The binder covered a largely helical surface of 6-carboxy-5,6,7,8-tetrahydropterin synthase from Lactobacillales, where leucines and aromatic side chains lay among charged residues and neighbouring loops. All structures and binding effects here came from computation, and none was measured.

Target sequence: MNNMRKNYKLKFYVNASHAIRWEKGEGKQHNHTWEIICEITTKNDHMIVFSDIEKAIELYFHKFLGVFLNEVYPFDELNPTLENFADFLFKEISKLVESFAAELIRIEVGETPVRFYCITKI

Starting minibinder, 85 residues: GAEEQLLRQNEAVVEASEEILKEEYPLPPEQLPTAEQRREMIREAATRRGVTDPEVLRQGQELLALMTRNVPEARKKRAAAAAAQ

Predicted complex (target, then binder):
């Protein structure tokens, strides 16, 4: 029982569109309400001010509102798949929460209510 | 203590970031600050809010850069092309 892992879960919604690229070009542009779930923990028992982390992540996501992902870094070159978007967001949000003595241990990115890609730090 | 002061300064950086982003949101693409201008803007806004720790100021600059990197490049390009007509 001393091996319990405890973490916090924060959820965000982002409206953005993408088009999957294939050999002959881009597919049709589709808009999604992306569901982003961030599981975070404290680093070394440091105090966390969650309102600051929540606001910072909300401000970060504001740049994606109404965006066609294919036209902005890194998806102007990288195919904007669910998996690549989740990989990118994991790296970005990990950097963001470090300033608040926190660690991102898992992200879940939902393209639709039934399709999620999940990344867990081991 | 030192931890409480750090937490208050981190909060001030988030508030400064929000202020800058809200002022920027309604601007047309050609009026958006450059990355260099944003670095000075966050330093000034954070300093007004009592931030004195040089590391917190540098972290604030990195945080704002993360929040603003590649702010809809396609929108900027399309708006710039339209304005050039």
């Amino acid at each position: 029982m001393n091996n319990m892992r405890k973490n916090y879960k924060l959820k965000f919604y982002v409206n953005a569109s993408h088009a999957i690229r294939w050999e002959k070009g881009e597919g049709k542009q589709h808009n999604h309400t992306w569901e982003i779930i961030c599981e975070i923990t404290t680093k070394n028992d440091h105090m966390i001010v969650f309102s600051d982390i929540e606001k910072a992540i909300e401000l970060y996501f504001h740049k994606f509102l109404g965006v066609f992902l294919n036209e902005v870094y890194p998806f102007d070159e990288l195919n904007p798949t669910l998996e690549n978007f989740a990989d990118f967001l994991f790296k970005e949000i990990s950097k963001l929460v470090e300033s608040f003595a926190a660690e991102l241990i898992r992200i879940e990115v939902g393209e639709t209510p039934v399709r999620f890609y999940c990344i867990t730090k081991i | 203590g030192a931890e409480e002061q750090l937490l208050r300064q981190n909060e001030a950086v988030v508030e400064a970031s929000e202020e800058i982003l809200k002022e920027e949101y309604p601007l047309p693409p050609e009026q958006l600050p450059t990355a260099e201008q944003r670095r000075e803007m966050i330093r000034e806004a954070a300093t007004r809010r009592g931030v004195t720790d040089p590391e917190v100021l540098r972290q604030g600059q990195e945080l704002l850069a993360l929040m603003t990197r590649n702010v809809p490049e396609a929108r900027k390009k399309r708006a710039a092309a339209a304005a050039a007509q």

The binder met this surface with its first, third and fourth helices and the loop joining the last two. Each candidate was built on the running best, initially the starting design.

The first candidate combined Leu63 to Asn, Met67 to Tyr and Val71 to Trp. Its predicted hold on the target was far looser. The original residues had touched the target's Leu96, its Ala56, Leu59 and Tyr60 patch, and its Lys63, respectively. No reliable pose emerged, so lost hydrophobic packing and crowding by larger rings remained only possible explanations.

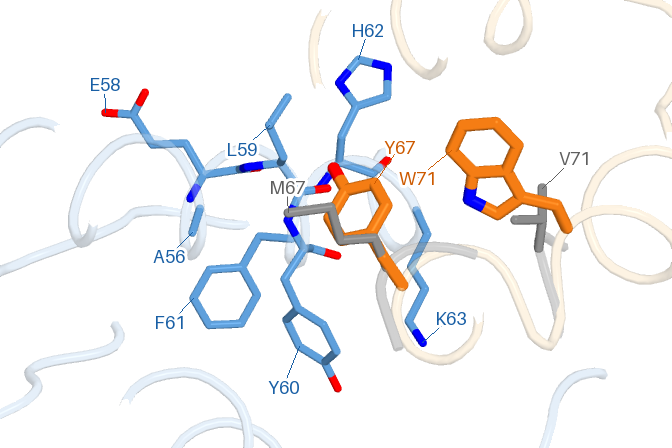
Met67 to Tyr and Val71 to Trp are overlaid on the earlier pose near target Leu59, Tyr60 and Lys63, with old side chains gray, new ones orange and target residues blue. In every panel, a dashed line is a polar contact in that particular model; the discussion ignores those that don't recur across predictions.

The Glu11 to Arg variant was predicted to bind better. On the first helix, glutamate had pressed a negative charge against the target's Asp52. Arginine kept the packing and formed a salt bridge, presumably turning repulsion into attraction. This became the running best.

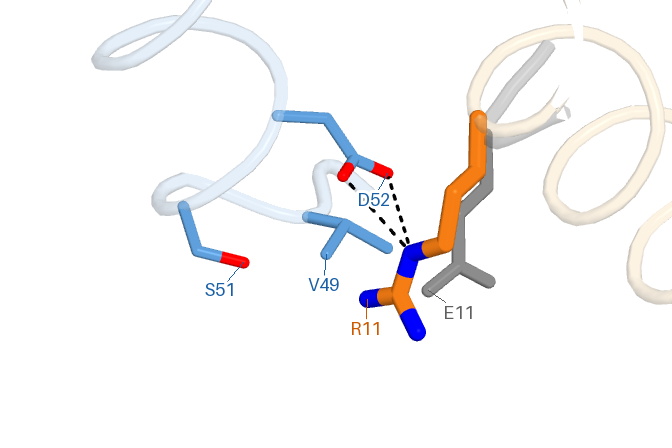
Glu11 to Arg is shown beside target Asp52.

Next came Gln9 to Asp, Asn70 to Gly and Ala81 to Arg, together predicted to give the stronger binder. Position 9 made no lasting contact either way, and glycine in the loop gave up most of the packing on target Tyr73. On the fourth helix, Arg81 formed a salt bridge with target Glu71, where alanine had offered no steady contact. That pairing plausibly helped, although no substitution was tested alone. All three were carried forward.

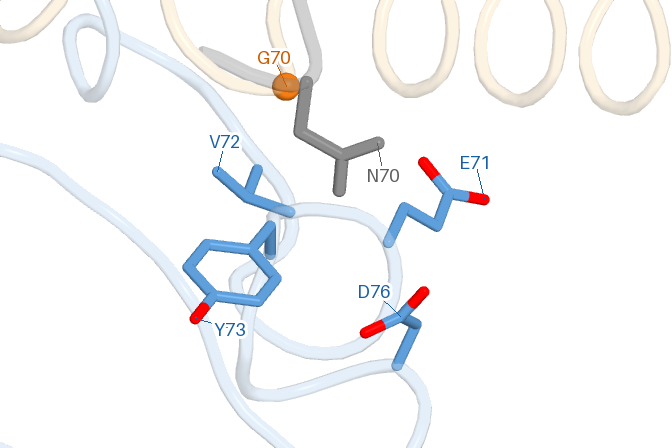
Asn70 to Gly is shown near target Glu71 and Tyr73.

Leu6 to Arg with Lys77 to Arg left the computed affinity higher. Leu6 had not engaged the target, whereas Arg6 lay against its His46 and hydrogen-bonded to its Met47 backbone. On the fourth helix, Arg77 retained lysine's salt bridge to target Asp76 and added a hydrogen bond to the Glu71 backbone. Arginine's several hydrogen-bond donors may have helped at either site, and both substitutions joined the running best.

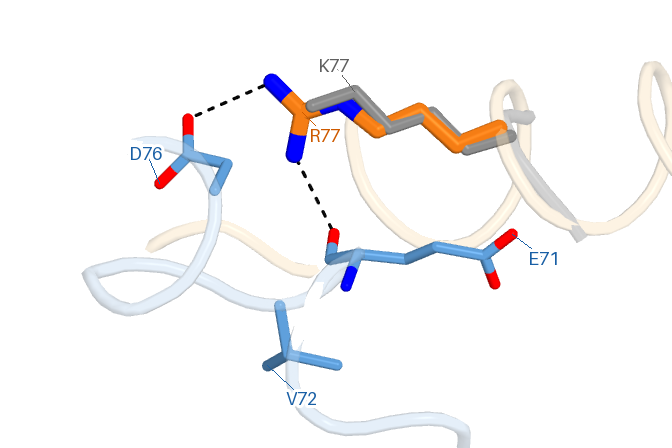
Lys77 to Arg is shown with target Glu71, Val72 and Asp76.

The binder with Arg69 to Met was modelled as comparable to the running best and was not kept. This loop residue lost its hydrogen bond to target Tyr73 but still packed on the ring and bonded through its backbone to target Lys63. The lost bond therefore seemed dispensable.

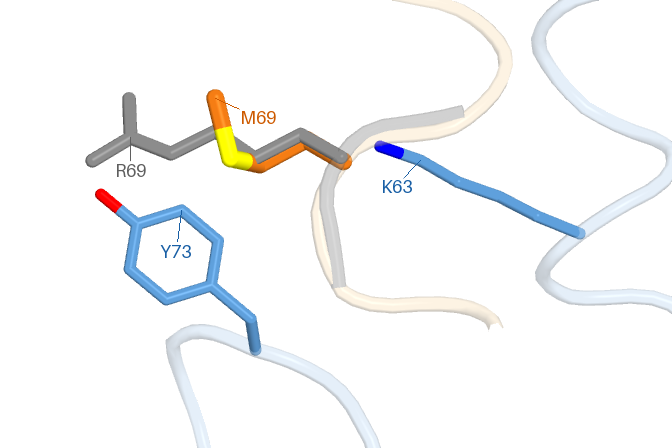
Arg69 to Met is shown with target Lys63 and Tyr73.

With Arg11 to His, the binder was expected to bind about as tightly. Histidine replaced the salt bridge to target Asp52 with a hydrogen bond. This suggested that a compatible polar partner in place of glutamate mattered more than a full positive charge. Arg11 stayed.

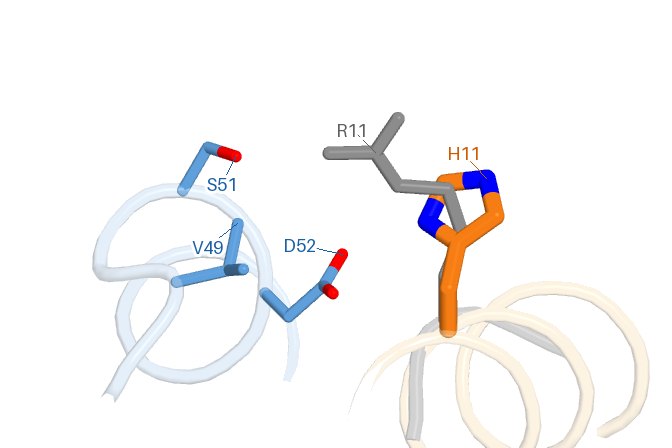
Arg11 to His is shown near target Ser51 and Asp52.

After Asn10 to Asp and Leu63 to Met, the predicted hold was neither firmer nor looser. Position 10 still rested on target Phe100, while methionine on the third helix touched both Leu96 and Phe100 of the target. A flexible hydrophobic residue apparently served in place of leucine, but neither substitution was retained.

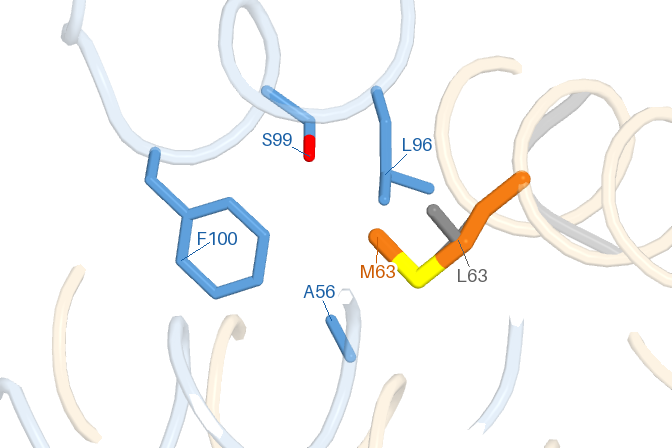
Leu63 to Met is shown with target Leu96 and Phe100.

The candidate carrying Asn10 to Leu and Arg81 to Ala was expected to bind worse. Leu10 touched target Ser99 as well as Phe100, but Ala81 lost the salt bridge to target Glu71 and the packing on Phe68. The binder's Glu3 also lost its hydrogen bonds. Removing Arg81 was a likely cause, though not an isolated one, and the running best stood.

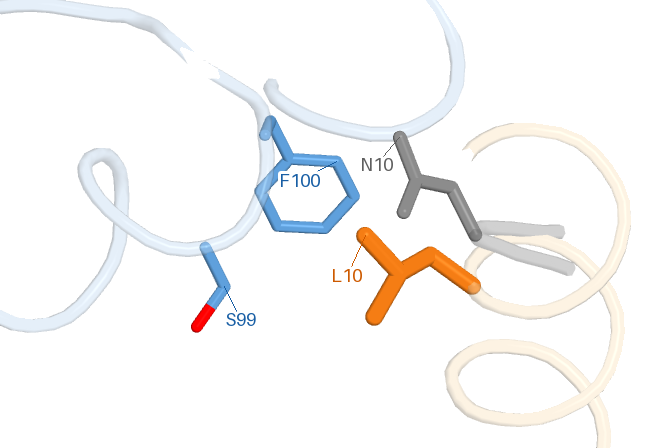
Asn10 to Leu is shown beside target Ser99 and Phe100.

Glu18 to Lys with Arg69 to Tyr was predicted to make a much weaker binder. On the first helix, Glu18 had paired with target Lys55 and touched Leu59, while Arg69 had met target Lys63 and Tyr73. The variant could not be placed reliably. Since position 69 had tolerated methionine, suspicion fell on setting one lysine opposite another.

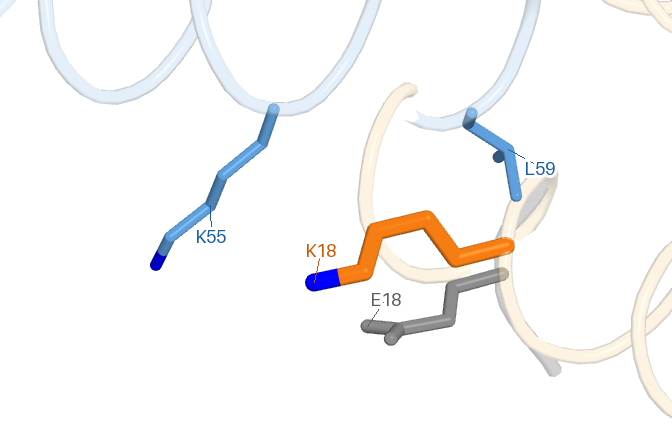
Glu18 to Lys is shown with target Lys55 and Leu59.

Tyr25 to Asp seemed to leave the modelled affinity where it was. Tyrosine on the first helix had leaned on target His62, and aspartate kept that contact while adding a hydrogen bond. The ring appeared replaceable, but without a gain Tyr25 remained.

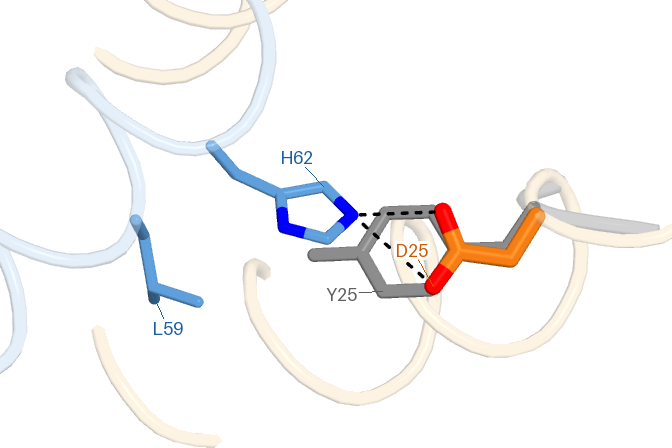
Tyr25 to Asp is shown near target Leu59 and His62.

A binder with Glu3 to Ala, Tyr25 to Leu and Ala74 to Asn came out weaker than the running best in prediction. Ala3 lost the hydrogen bonds to target His46 and the Met47 backbone, and Leu25 no longer held contact with His62. Asn74 stayed against target Val72 and gained a hydrogen bond to the Tyr73 backbone, apparently too little to offset the losses along the first helix.

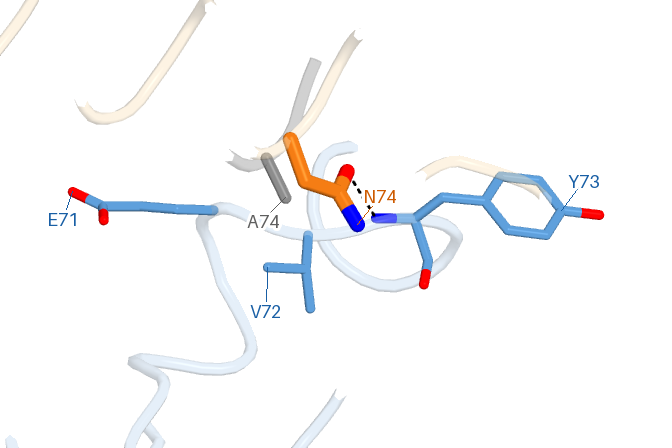
Ala74 to Asn is shown with target Val72 and Tyr73.

With Leu7 to Phe, binding was expected to be about as tight as before. Both side chains lay on target Met47 and Val49, suggesting that this hydrophobic spot accepted a ring without rewarding it. Leu7 was retained.

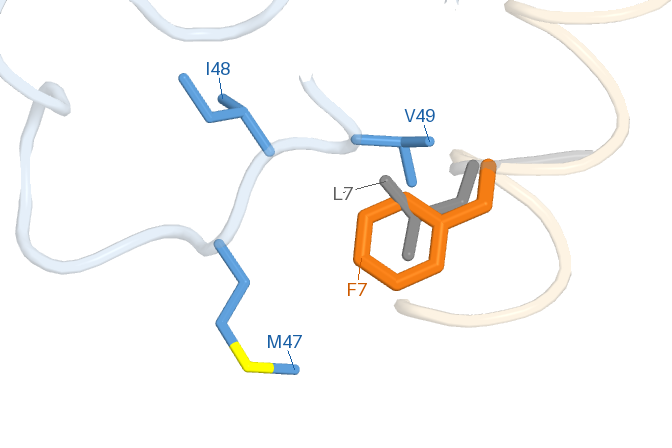
Leu7 to Phe is shown beside target Met47 and Val49.

Judged against the running best, Arg69 to Glu gave much the same predicted hold. Glutamate lost the hydrogen bonds to target Lys63 and Tyr73 and sat near the like charge of target Glu92, yet still packed on Tyr73. That packing, shared with arginine and methionine, may have sufficed, though the contacts did not explain why the repulsion cost so little. Arg69 stayed.

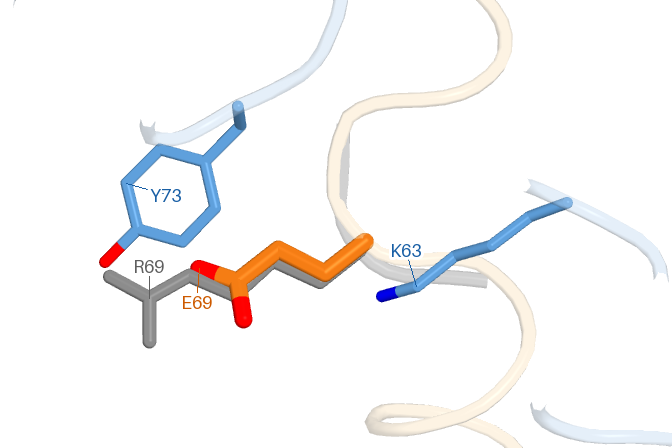
Arg69 to Glu is shown with target Lys63 and Tyr73.

The Leu66 to Met variant was predicted to bind about equally well. On the third helix, methionine preserved the packing on target Tyr60, Lys95 and Leu96 and the bond from its own backbone to Lys63. It also reached target Glu92, while the binder's Arg69 lost its backbone hydrogen bond. The exchange looked even and was not adopted.

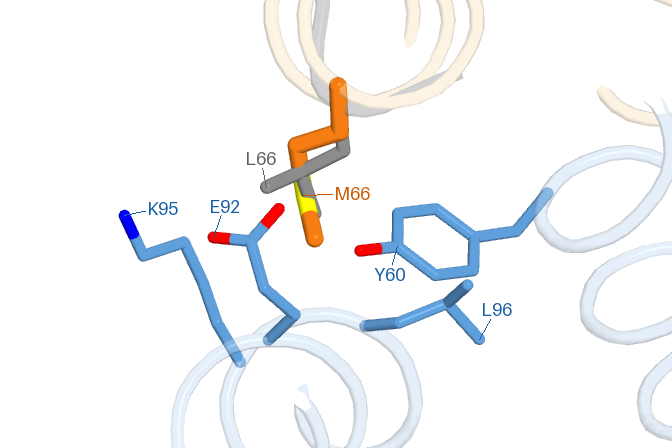
Leu66 to Met is shown among target Tyr60, Glu92, Lys95 and Leu96.

Arg6 to Trp, Leu63 to Thr and Arg81 to Leu together gave what was predicted to be by far the weaker binder. The replaced residues had engaged the target's His46 and Met47, its Leu96, and its Phe68 and Glu71, respectively. No trustworthy pose was available to apportion blame. As in the first candidate, a polar residue at binder position 63 was one suspect among several.

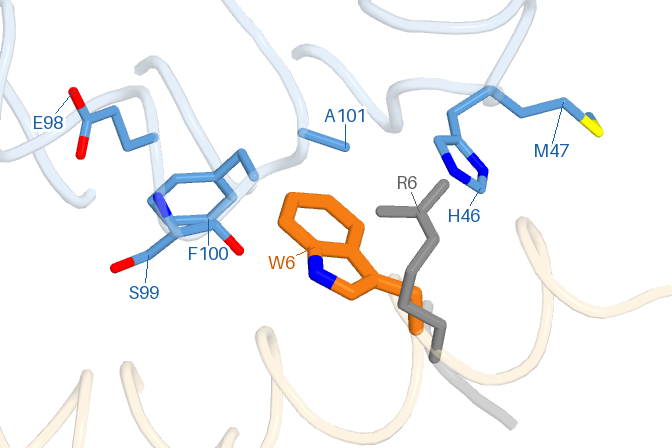
Arg6 to Trp is overlaid on the earlier pose near target His46, Met47 and Phe100.

Val14 to Arg, Leu21 to Val and Arg81 to Met left the computed affinity far lower. In the first helix, Val14 had nestled against target Lys55 and Phe100. Arginine kept Phe100 and bonded to the Ser99 backbone, but left Lys55. Val21 still touched target Leu59, whereas Met81 lost the salt bridge and only grazed Glu71. The binder's Glu3 and Arg6 also shed contacts, so a bulky residue at position 14 may have shifted the helix, compounding the loss at 81.

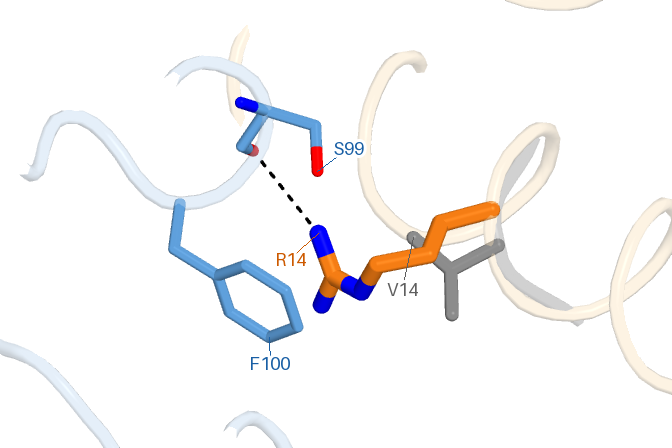
Val14 to Arg is shown near target Ser99 and Phe100, with the old binder overlaid on the new pose.

The best design overall was the fourth candidate, predicted to bind far better than the start. It carried Leu6 to Arg, Gln9 to Asp, Glu11 to Arg, Asn70 to Gly, Lys77 to Arg and Ala81 to Arg.

Final sequence: GAEEQRLRDNRAVVEASEEILKEEYPLPPEQLPTAEQRREMIREAATRRGVTDPEVLRQGQELLALMTRGVPEARKRRAARAAAQ

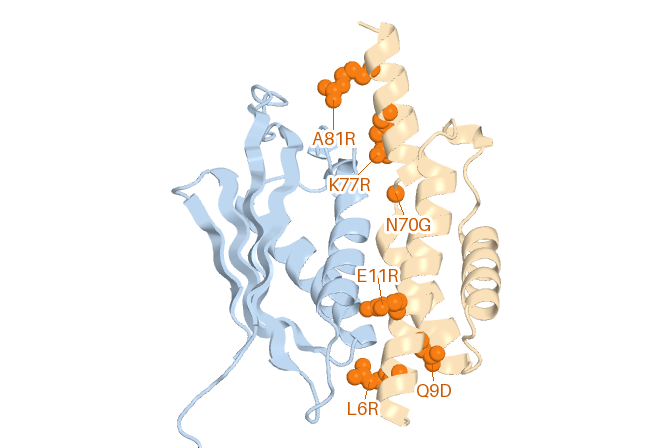
The whole final complex is shown with the target pale blue, the binder pale orange and side chains that differ from the start as orange spheres.

The predictions favored a hydrophobic centre bordered by well-matched polar groups. Binder positions 7, 14, 21, 63, 66 and 67 supplied nonpolar side chains to the target's Met47, Val49, Leu59, Tyr60, Leu96 and Phe100. Position 11 gave the clearest lesson, preferring arginine or histidine to glutamate opposite target Asp52. Evidence from combined substitutions also favored arginines at 77 and 81 facing target Asp76 and Glu71, glutamate at 18 facing Lys55, and the binder's Glu3 and Arg6 bonding to the target's His46 and Met47 loop.

Binder positions 7, 25, 66 and 69 accepted the single replacements tried without predicted gain. The choices to avoid were an acid at 11 and, less certainly because they came in groups, a positive charge at 18, small polar residues at 63, much bulkier ones at 14, 67 or 71, and loss of the polar contacts at 3, 6 and 81.